# A Helical Minibinder Against a DUF3888 Domain-Containing Protein

Target, a DUF3888 domain-containing protein from Bacillaceae: MKMGKKDVIEEKLLRFAAPNLYQKMVDVFSSYNIHSYDIYATVVKQEKGYDLTLRFSQSFSQSVTAFVSFEQAKNPDEEVTSFLKETAEKCKNQLISDYYKMIKL

Starting minibinder, 86 residues: SLREELREALRRFREAILAGDRDAVFKYQEEIDILIFELQDIEVVEAVRKLGKLLLQVHFIVNSFRGGSPPEVIRAELEEMERLAQ

Predicted starting complex, target first:
């Protein structure tokens, strides 16, 4: 049936599943002064690519998801780079927001 | 077995967190990352999902540790990690 063990879609760590995409994420986020420990990046493998989820903010409570093709995962293009930059901006803004919440009485 | 190695790595990770040993924390996080990835290749669906939750908790603890969270917060996070590892 279509739900065999190999076909089950579960989250796996981006760093191992798609190393080139992971390195691109790290490079982009570092230009925004966001450390890799601030992002939890996972993928779910699909037939033609990955559903990429980036989790951030306190308790990794915020997330964004995008589909990337297998080719994009091997050779990140402008579409992927734009998504990563947009996410880095959102992550940066959320980290700033989290800081103000923490110091507010 | 890989599960036995994971349990030992989690134990050492907990000890490193409580001792404030940054080098050991990052070392055992790397070992846990590798072990969970390997286990997820051979396990059934429910176990794969459970390992994913455990991995998220490990990364959450490292984030809290690096950010200087209060000791009581970190101890609670470690208790949740141990619950997820059962």
């Amino acid at each position: 049936m279509k739900m065999g063990k190999k076909d089950v879609i579960e989250e796996k760590l981006l760093r191992f599943a798609a190393p080139n995409l992971y390195q691109k994420m790290v490079d982009v986020f570092s230009s925004y002064n966001i450390h890799s420990y601030d992002i939890y990046a996972t993928v779910v493998k699909q037939e033609k690519g990955y559903d990429l989820t980036l989790r951030f903010s306190q308790s990794f409570s915020q997330s964004v998801t995008a589909f990337v093709s297998f080719e994009q995962a091997k050779n990140p293009d402008e579409e992927v780079t734009s998504f990563l930059k947009e996410t880095a901006e959102k992550c940066k803004n959320q980290l700033i927001s989290d800081y103000y919440k923490m110091i507010k009485l | 077995s890989l599960r036995e190695e994971l349990r030992e790595a989690l134990r050492r990770f907990r000890e490193a967190i409580l001792a404030g040993d940054r080098d050991a924390v990052f070392k055992y996080q790397e070992e846990i990352d590798i072990l969970i990835f390997e286990l997820q290749d051979i396990e059934v669906v429910e176990a794969v999902r459970k390992l994913g939750k455990l991995l998220l908790q490990v990364h959450f603890i490292v984030n809290s540790f690096r950010g200087g969270s209060p000791p009581e917060v970190i101890r609670a996070e470690l208790e949740e990690m141990e619950r997820l590892a059962q």

The site had two main parts. One, from target Val8 to Phe16, mixed charged and hydrophobic side chains and was met largely by binder helix 2. The other, formed by target Tyr37, Asp38 and Tyr40 with the loop residues Ser59 and Phe60, was rich in aromatic rings and was met largely by helix 3.

Every structure and binding outcome described here is a computed prediction, with no measurement behind it. Each variant was made from, and compared with, the best design up to that point, called the parent.

## The aromatic patch and the end of helix 2

His59→Tyr + Arg66→Gly was predicted to bind far more weakly than the parent. On helix 3, binder His59 had rested against target Tyr40, while Arg66 had lain against target Tyr37 and formed a salt bridge with Asp38. The variant could not be placed reliably on the target. Glycine removed the charged side chain and tends to loosen helices, and tyrosine may have been too large at position 59, but the two effects could not be separated.

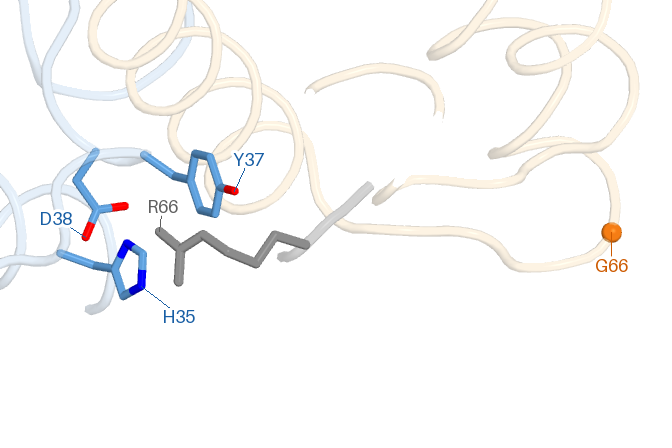
Arg66→Gly laid onto the parent's pose, with the old side chain in gray, the new residue in orange and target His35, Tyr37 and Asp38 in blue. Here and below, any dashes link polar atoms that lie close in one sampled model; the text follows the consensus of the predictions, so the two can differ.

With Ile42→Leu, predicted binding was much weaker. Binder Ile42, at the end of helix 2, had made no persistent contact with the target, and the variant had no well-defined binding mode. The contacts do not explain so large an effect from so conservative a mutation.

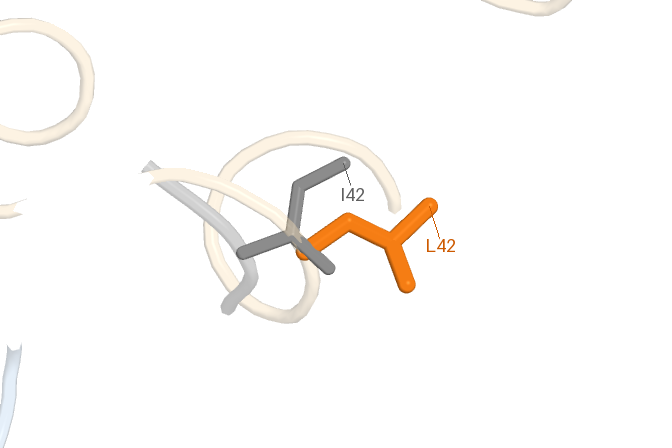
Ile42→Leu, with no target residue near enough to be drawn.

## Around target Leu13, Arg15 and Tyr40

The variant Glu30→Asp + Val44→Ser was predicted to bind more tightly and became the parent. On helix 2, Asp30 kept the salt bridge that glutamate had made with target Arg15, using a side chain one methylene shorter. Binder position 44, in a loop, had no lasting target contact as either valine or serine. Elsewhere, binder His59 gained contact with target Phe60. A shorter acid may lose less freedom on pairing, and serine may suit a loop better, but neither mutation was tested alone.

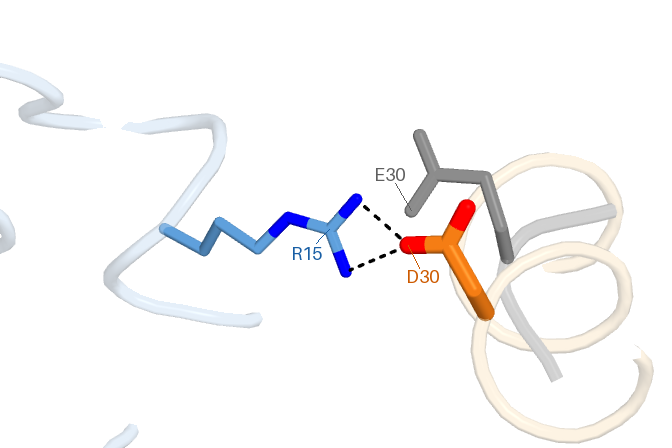
Glu30→Asp beside target Arg15.

Leu55→Trp gave a design expected to bind far more weakly than this new parent. Binder Leu55, on helix 3, had made a hydrophobic contact with target Leu13, and no dependable complex was obtained with tryptophan. The indole is also hydrophobic, but it was probably too bulky for the space that leucine occupied.

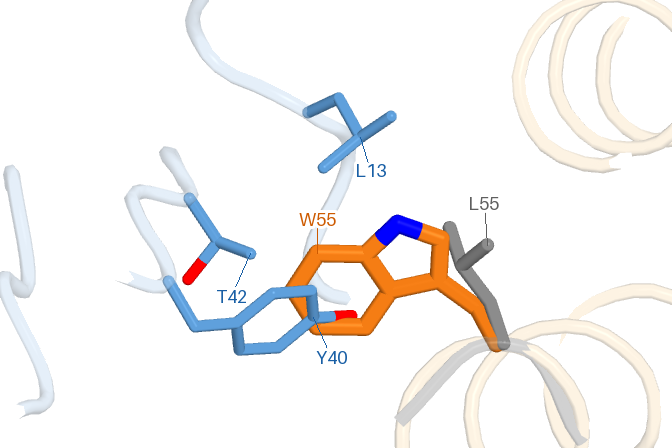
Leu55→Trp overlaid on the parent's pose, with target Leu13, Tyr40 and Thr42.

For Asp33→Phe, the prediction was much weaker binding. Binder Asp33, on helix 2, had done two jobs, fitting against target Leu13 and Phe16 while pairing its charge with Arg15. The variant's position on the target was uncertain. A phenyl ring might have suited the two hydrophobic neighbors, but it could not supply the salt bridge and needed more room.

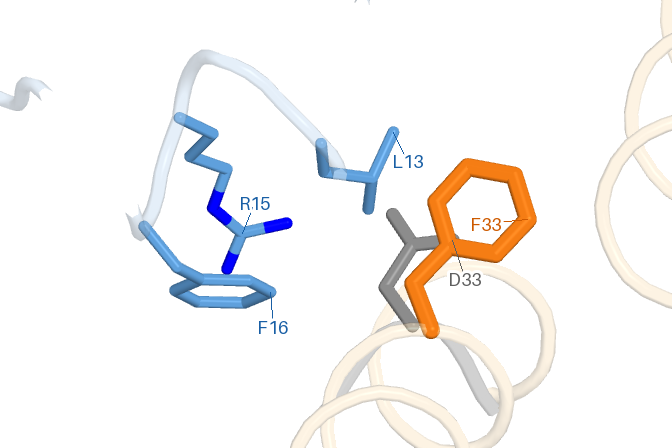
Asp33→Phe laid onto the parent's pose, with target Leu13, Arg15 and Phe16.

His59→Ile was predicted to bind far more weakly. The binder histidine had lain against target Tyr40 and Phe60, whereas the isoleucine variant found no convincing orientation. A flat, polar imidazole may fit against these aromatic rings in a way that a branched aliphatic group cannot.

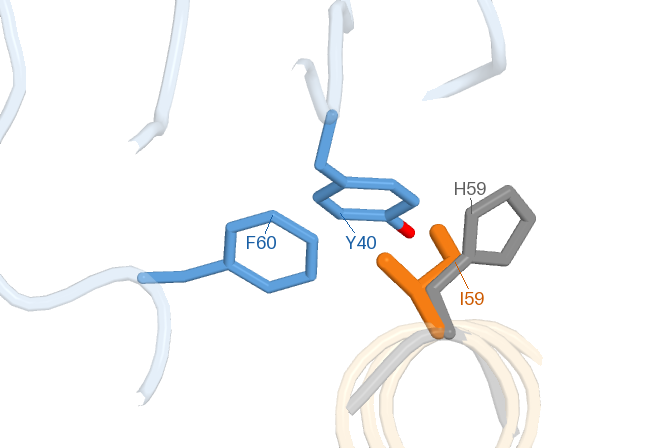
His59→Ile superimposed on the parent's pose, near target Tyr40 and Phe60.

Asp33→Met caused a large fall in predicted affinity. Methionine is flexible and could in principle have adapted to target Leu13 and Phe16, yet no reliable complex emerged. Like phenylalanine, it offered no negative charge to target Arg15, which suggested that hydrophobic contact was a poor substitute for what aspartate provided.

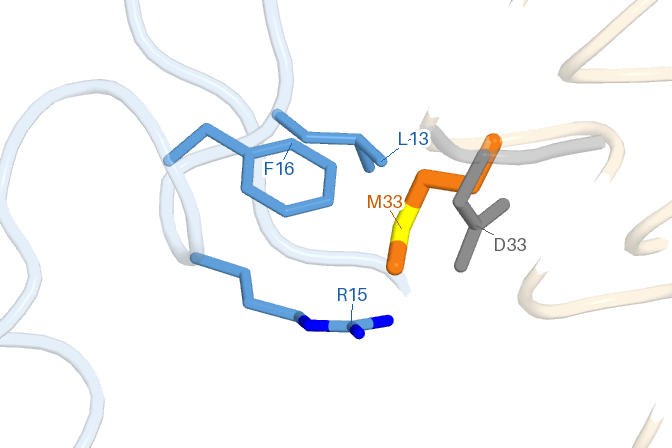
Asp33→Met placed on the parent's pose, with target Leu13, Arg15 and Phe16.

The Asp33→Glu variant was computed to bind far more weakly. It retained the charge that had paired with target Arg15, but its placement on the target was unresolved. Charge alone therefore seemed insufficient. The likely requirement was a carboxylate on a short side chain, able to reach Arg15 while fitting beside target Leu13 and Phe16.

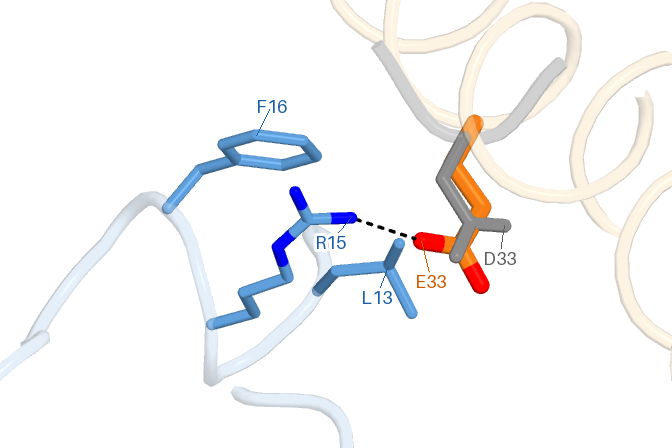
Asp33→Glu among target Leu13, Arg15 and Phe16.

With Asp33→Phe + Ser69→Asn, binding was predicted to be much weaker. Binder Ser69 lay in a loop with no regular target contact, and the double mutant had no trustworthy bound structure. Phenylalanine at position 33 had already been damaging alone, so loss of the aspartate was a sufficient explanation. The loop mutation brought no evident rescue.

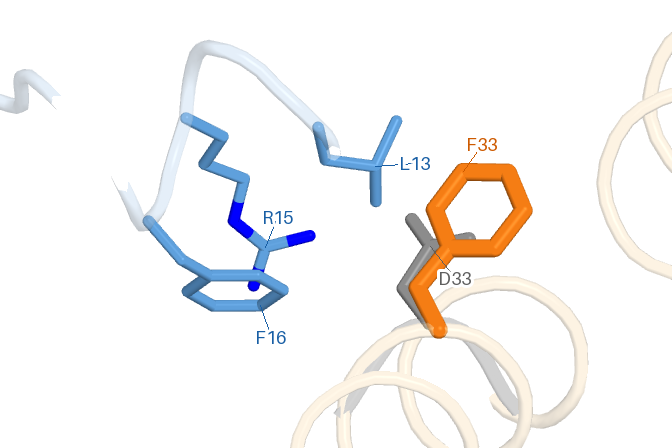
Asp33→Phe from the double mutant, laid onto the parent's pose beside target Leu13, Arg15 and Phe16.

## Along helix 2 and the far end of helix 3

Phe37→Ile + Gly67→Val was predicted to bind more weakly. Binder Phe37, on helix 2, had covered target Lys12 and Phe16, while Gly67, on helix 3, had only grazed target Met102. The new contacts could not be assigned with confidence. Isoleucine may have lacked the breadth to span both the lysine chain and the aromatic ring, although valine at the end of a helix could also have contributed.

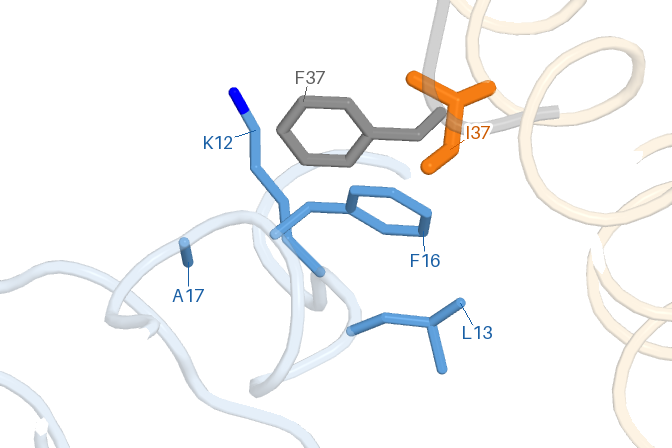
Phe37→Ile with target Lys12, Leu13, Phe16 and Ala17.

The pair Asp30→Leu + Phe60→Gln lowered predicted affinity sharply. Binder Asp30 had formed a salt bridge with target Arg15, and binder Phe60, on helix 3, had rested on target Ser59. No clear binding mode remained. One mutation removed a charge pair and the other made a hydrophobic contact residue polar, so either or both could have been responsible.

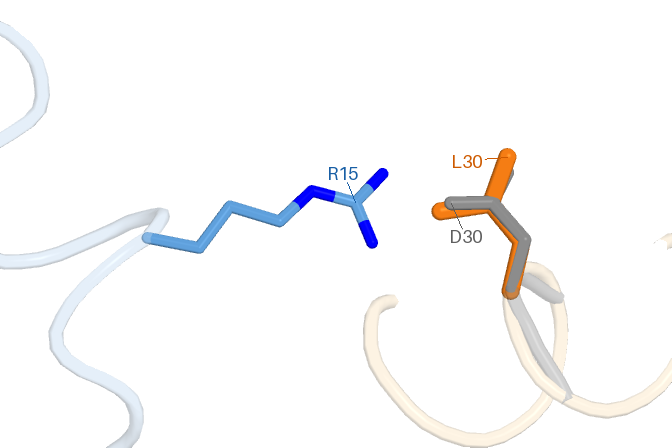
Asp30→Leu overlaid on the parent's pose, beside target Arg15.

## The middle of helix 3

Gly52→Asn was predicted to bind far more tightly, and the mutation was carried forward. Binder Gly52 had only brushed target Tyr40, while asparagine made light contact with Ile9 and Glu11 as well. Binder Gln40 regained a hydrogen bond to the backbone of target Glu11, and binder Leu55 regained contact with target Tyr40, although binder His59 lost contact with target Phe60. The direct contacts were modest for so large a gain. A small polar side chain may have filled a gap and helped its neighbors settle.

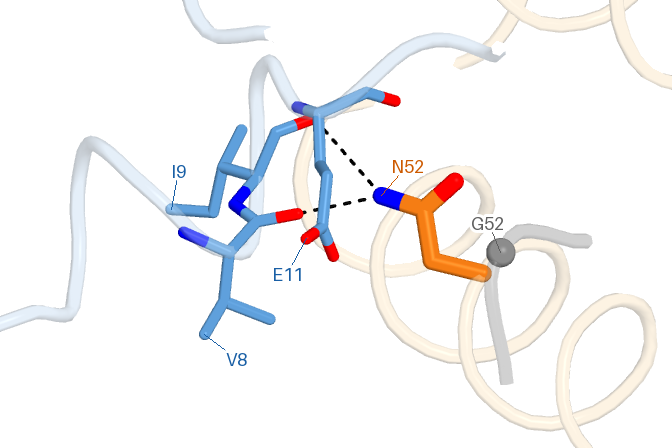
Gly52→Asn near target Val8, Ile9 and Glu11.

Asn52→Tyr was expected to bind much more weakly than its parent. Asparagine had sat lightly against target Ile9, Glu11 and Tyr40, and with tyrosine the complex could no longer be modelled reliably. Taken with the glycine result, this suggested a space large enough for a small amide but too tight for a phenol ring.

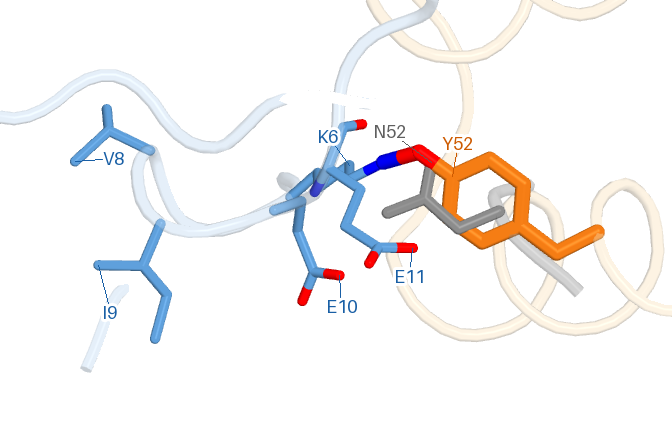
Asn52→Tyr with target Lys6, Val8, Ile9, Glu10 and Glu11.

With Phe60→Ile, the design was predicted to bind more tightly, and it became the parent. The binder phenylalanine had contacted target Ser59, whereas isoleucine met both Ser59 and the target's own Phe60. Toward the other end of helix 3, binder Val45 and Arg49 gained contact with target Glu10. A more compact hydrophobic group may have let the whole helix seat more closely.

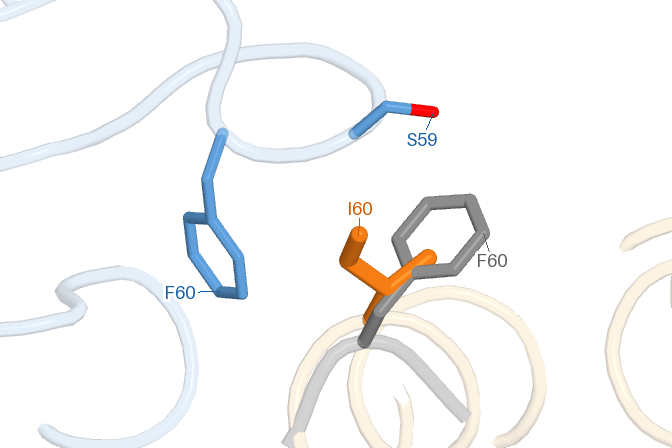
Binder Phe60→Ile against target Ser59 and Phe60.

## The edge at target Tyr37 and Asp38

Gly67→His left predicted binding essentially unchanged and was not retained. Binder Gly67 had no consistent target contact in this parent, and histidine added a hydrogen bond to target Asp38. However, binder Asn63 lost its hydrogen bonds to target Asp38 and the backbone of Tyr37. The new interaction appeared to come at the expense of existing ones.

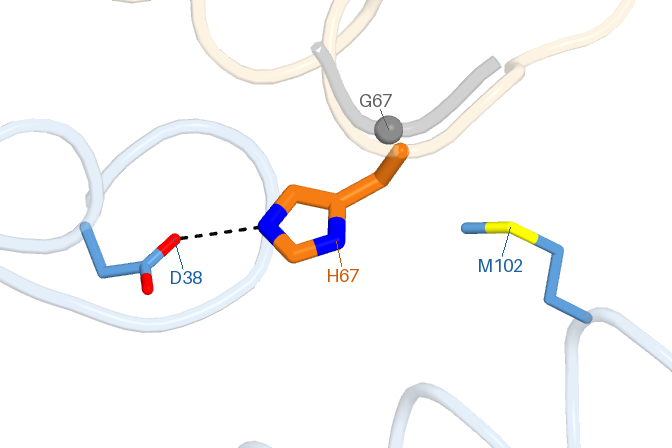
Gly67→His near target Asp38 and Met102.

Gln29→Leu was predicted to bind about as tightly as the parent, which was kept. On helix 2, glutamine had scarcely reached target Tyr37, while leucine lay against it. Binder Asn63 meanwhile lost its hydrogen bond to the backbone of that tyrosine, which may have offset the added hydrophobic contact.

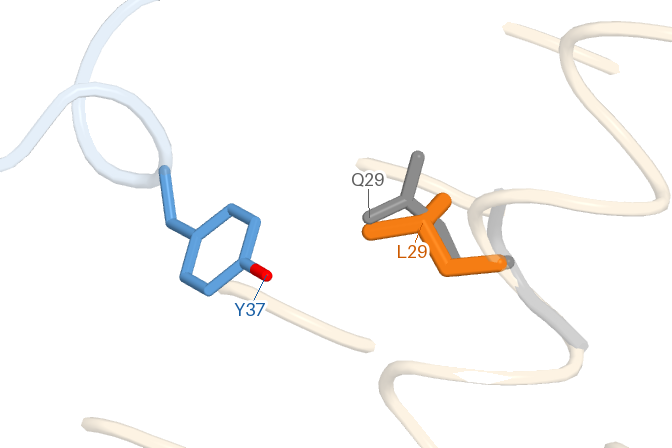
Gln29→Leu beside target Tyr37.

## The interface as a whole

The highest-ranked design carried Glu30→Asp + Val44→Ser + Gly52→Asn + Phe60→Ile. It was predicted to bind far more tightly than the starting minibinder, and its interface was modelled with confidence.

Final sequence: SLREELREALRRFREAILAGDRDAVFKYQDEIDILIFELQDIESVEAVRKLNKLLLQVHIIVNSFRGGSPPEVIRAELEEMERLAQ

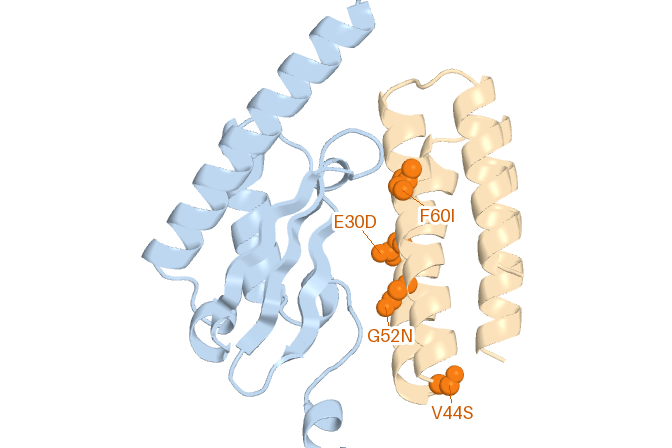
The final complex, with the target in pale blue, the binder in pale orange and side chains that differ from the start as orange spheres.

On helix 2, the predictions favored short acids facing target Arg15. Binder Asp33 tolerated none of phenylalanine, methionine or glutamate, whereas the case for Asp30 rested on paired mutations. Around them, binder Phe26 met target Tyr37, and binder Ile34 and Phe37 covered target Phe16. Binder Gln40 bonded to the backbone of target Glu11, and binder Asp41 paired with target Lys12.

On helix 3, they favored a small polar residue at position 52, where asparagine formed a hydrogen bond to the backbone of target Glu11 in the final model. Medium-sized hydrophobic residues at binder positions 55, 56 and 60, together with His59, fitted the surface formed by target Leu13, Tyr40, Ser59 and Phe60. Polar contacts flanked this patch, with binder Arg49 pairing with target Glu10, and binder Asn63 and Arg66 engaging target Tyr37 and Asp38.

The predictions argued against large aromatic residues at binder positions 52 and 55, a longer or uncharged side chain at 33, isoleucine at 59 and, for reasons the contacts did not reveal, leucine at 42. Extra contacts at the edge brought no predicted benefit when binder Asn63 lost hydrogen bonding in exchange.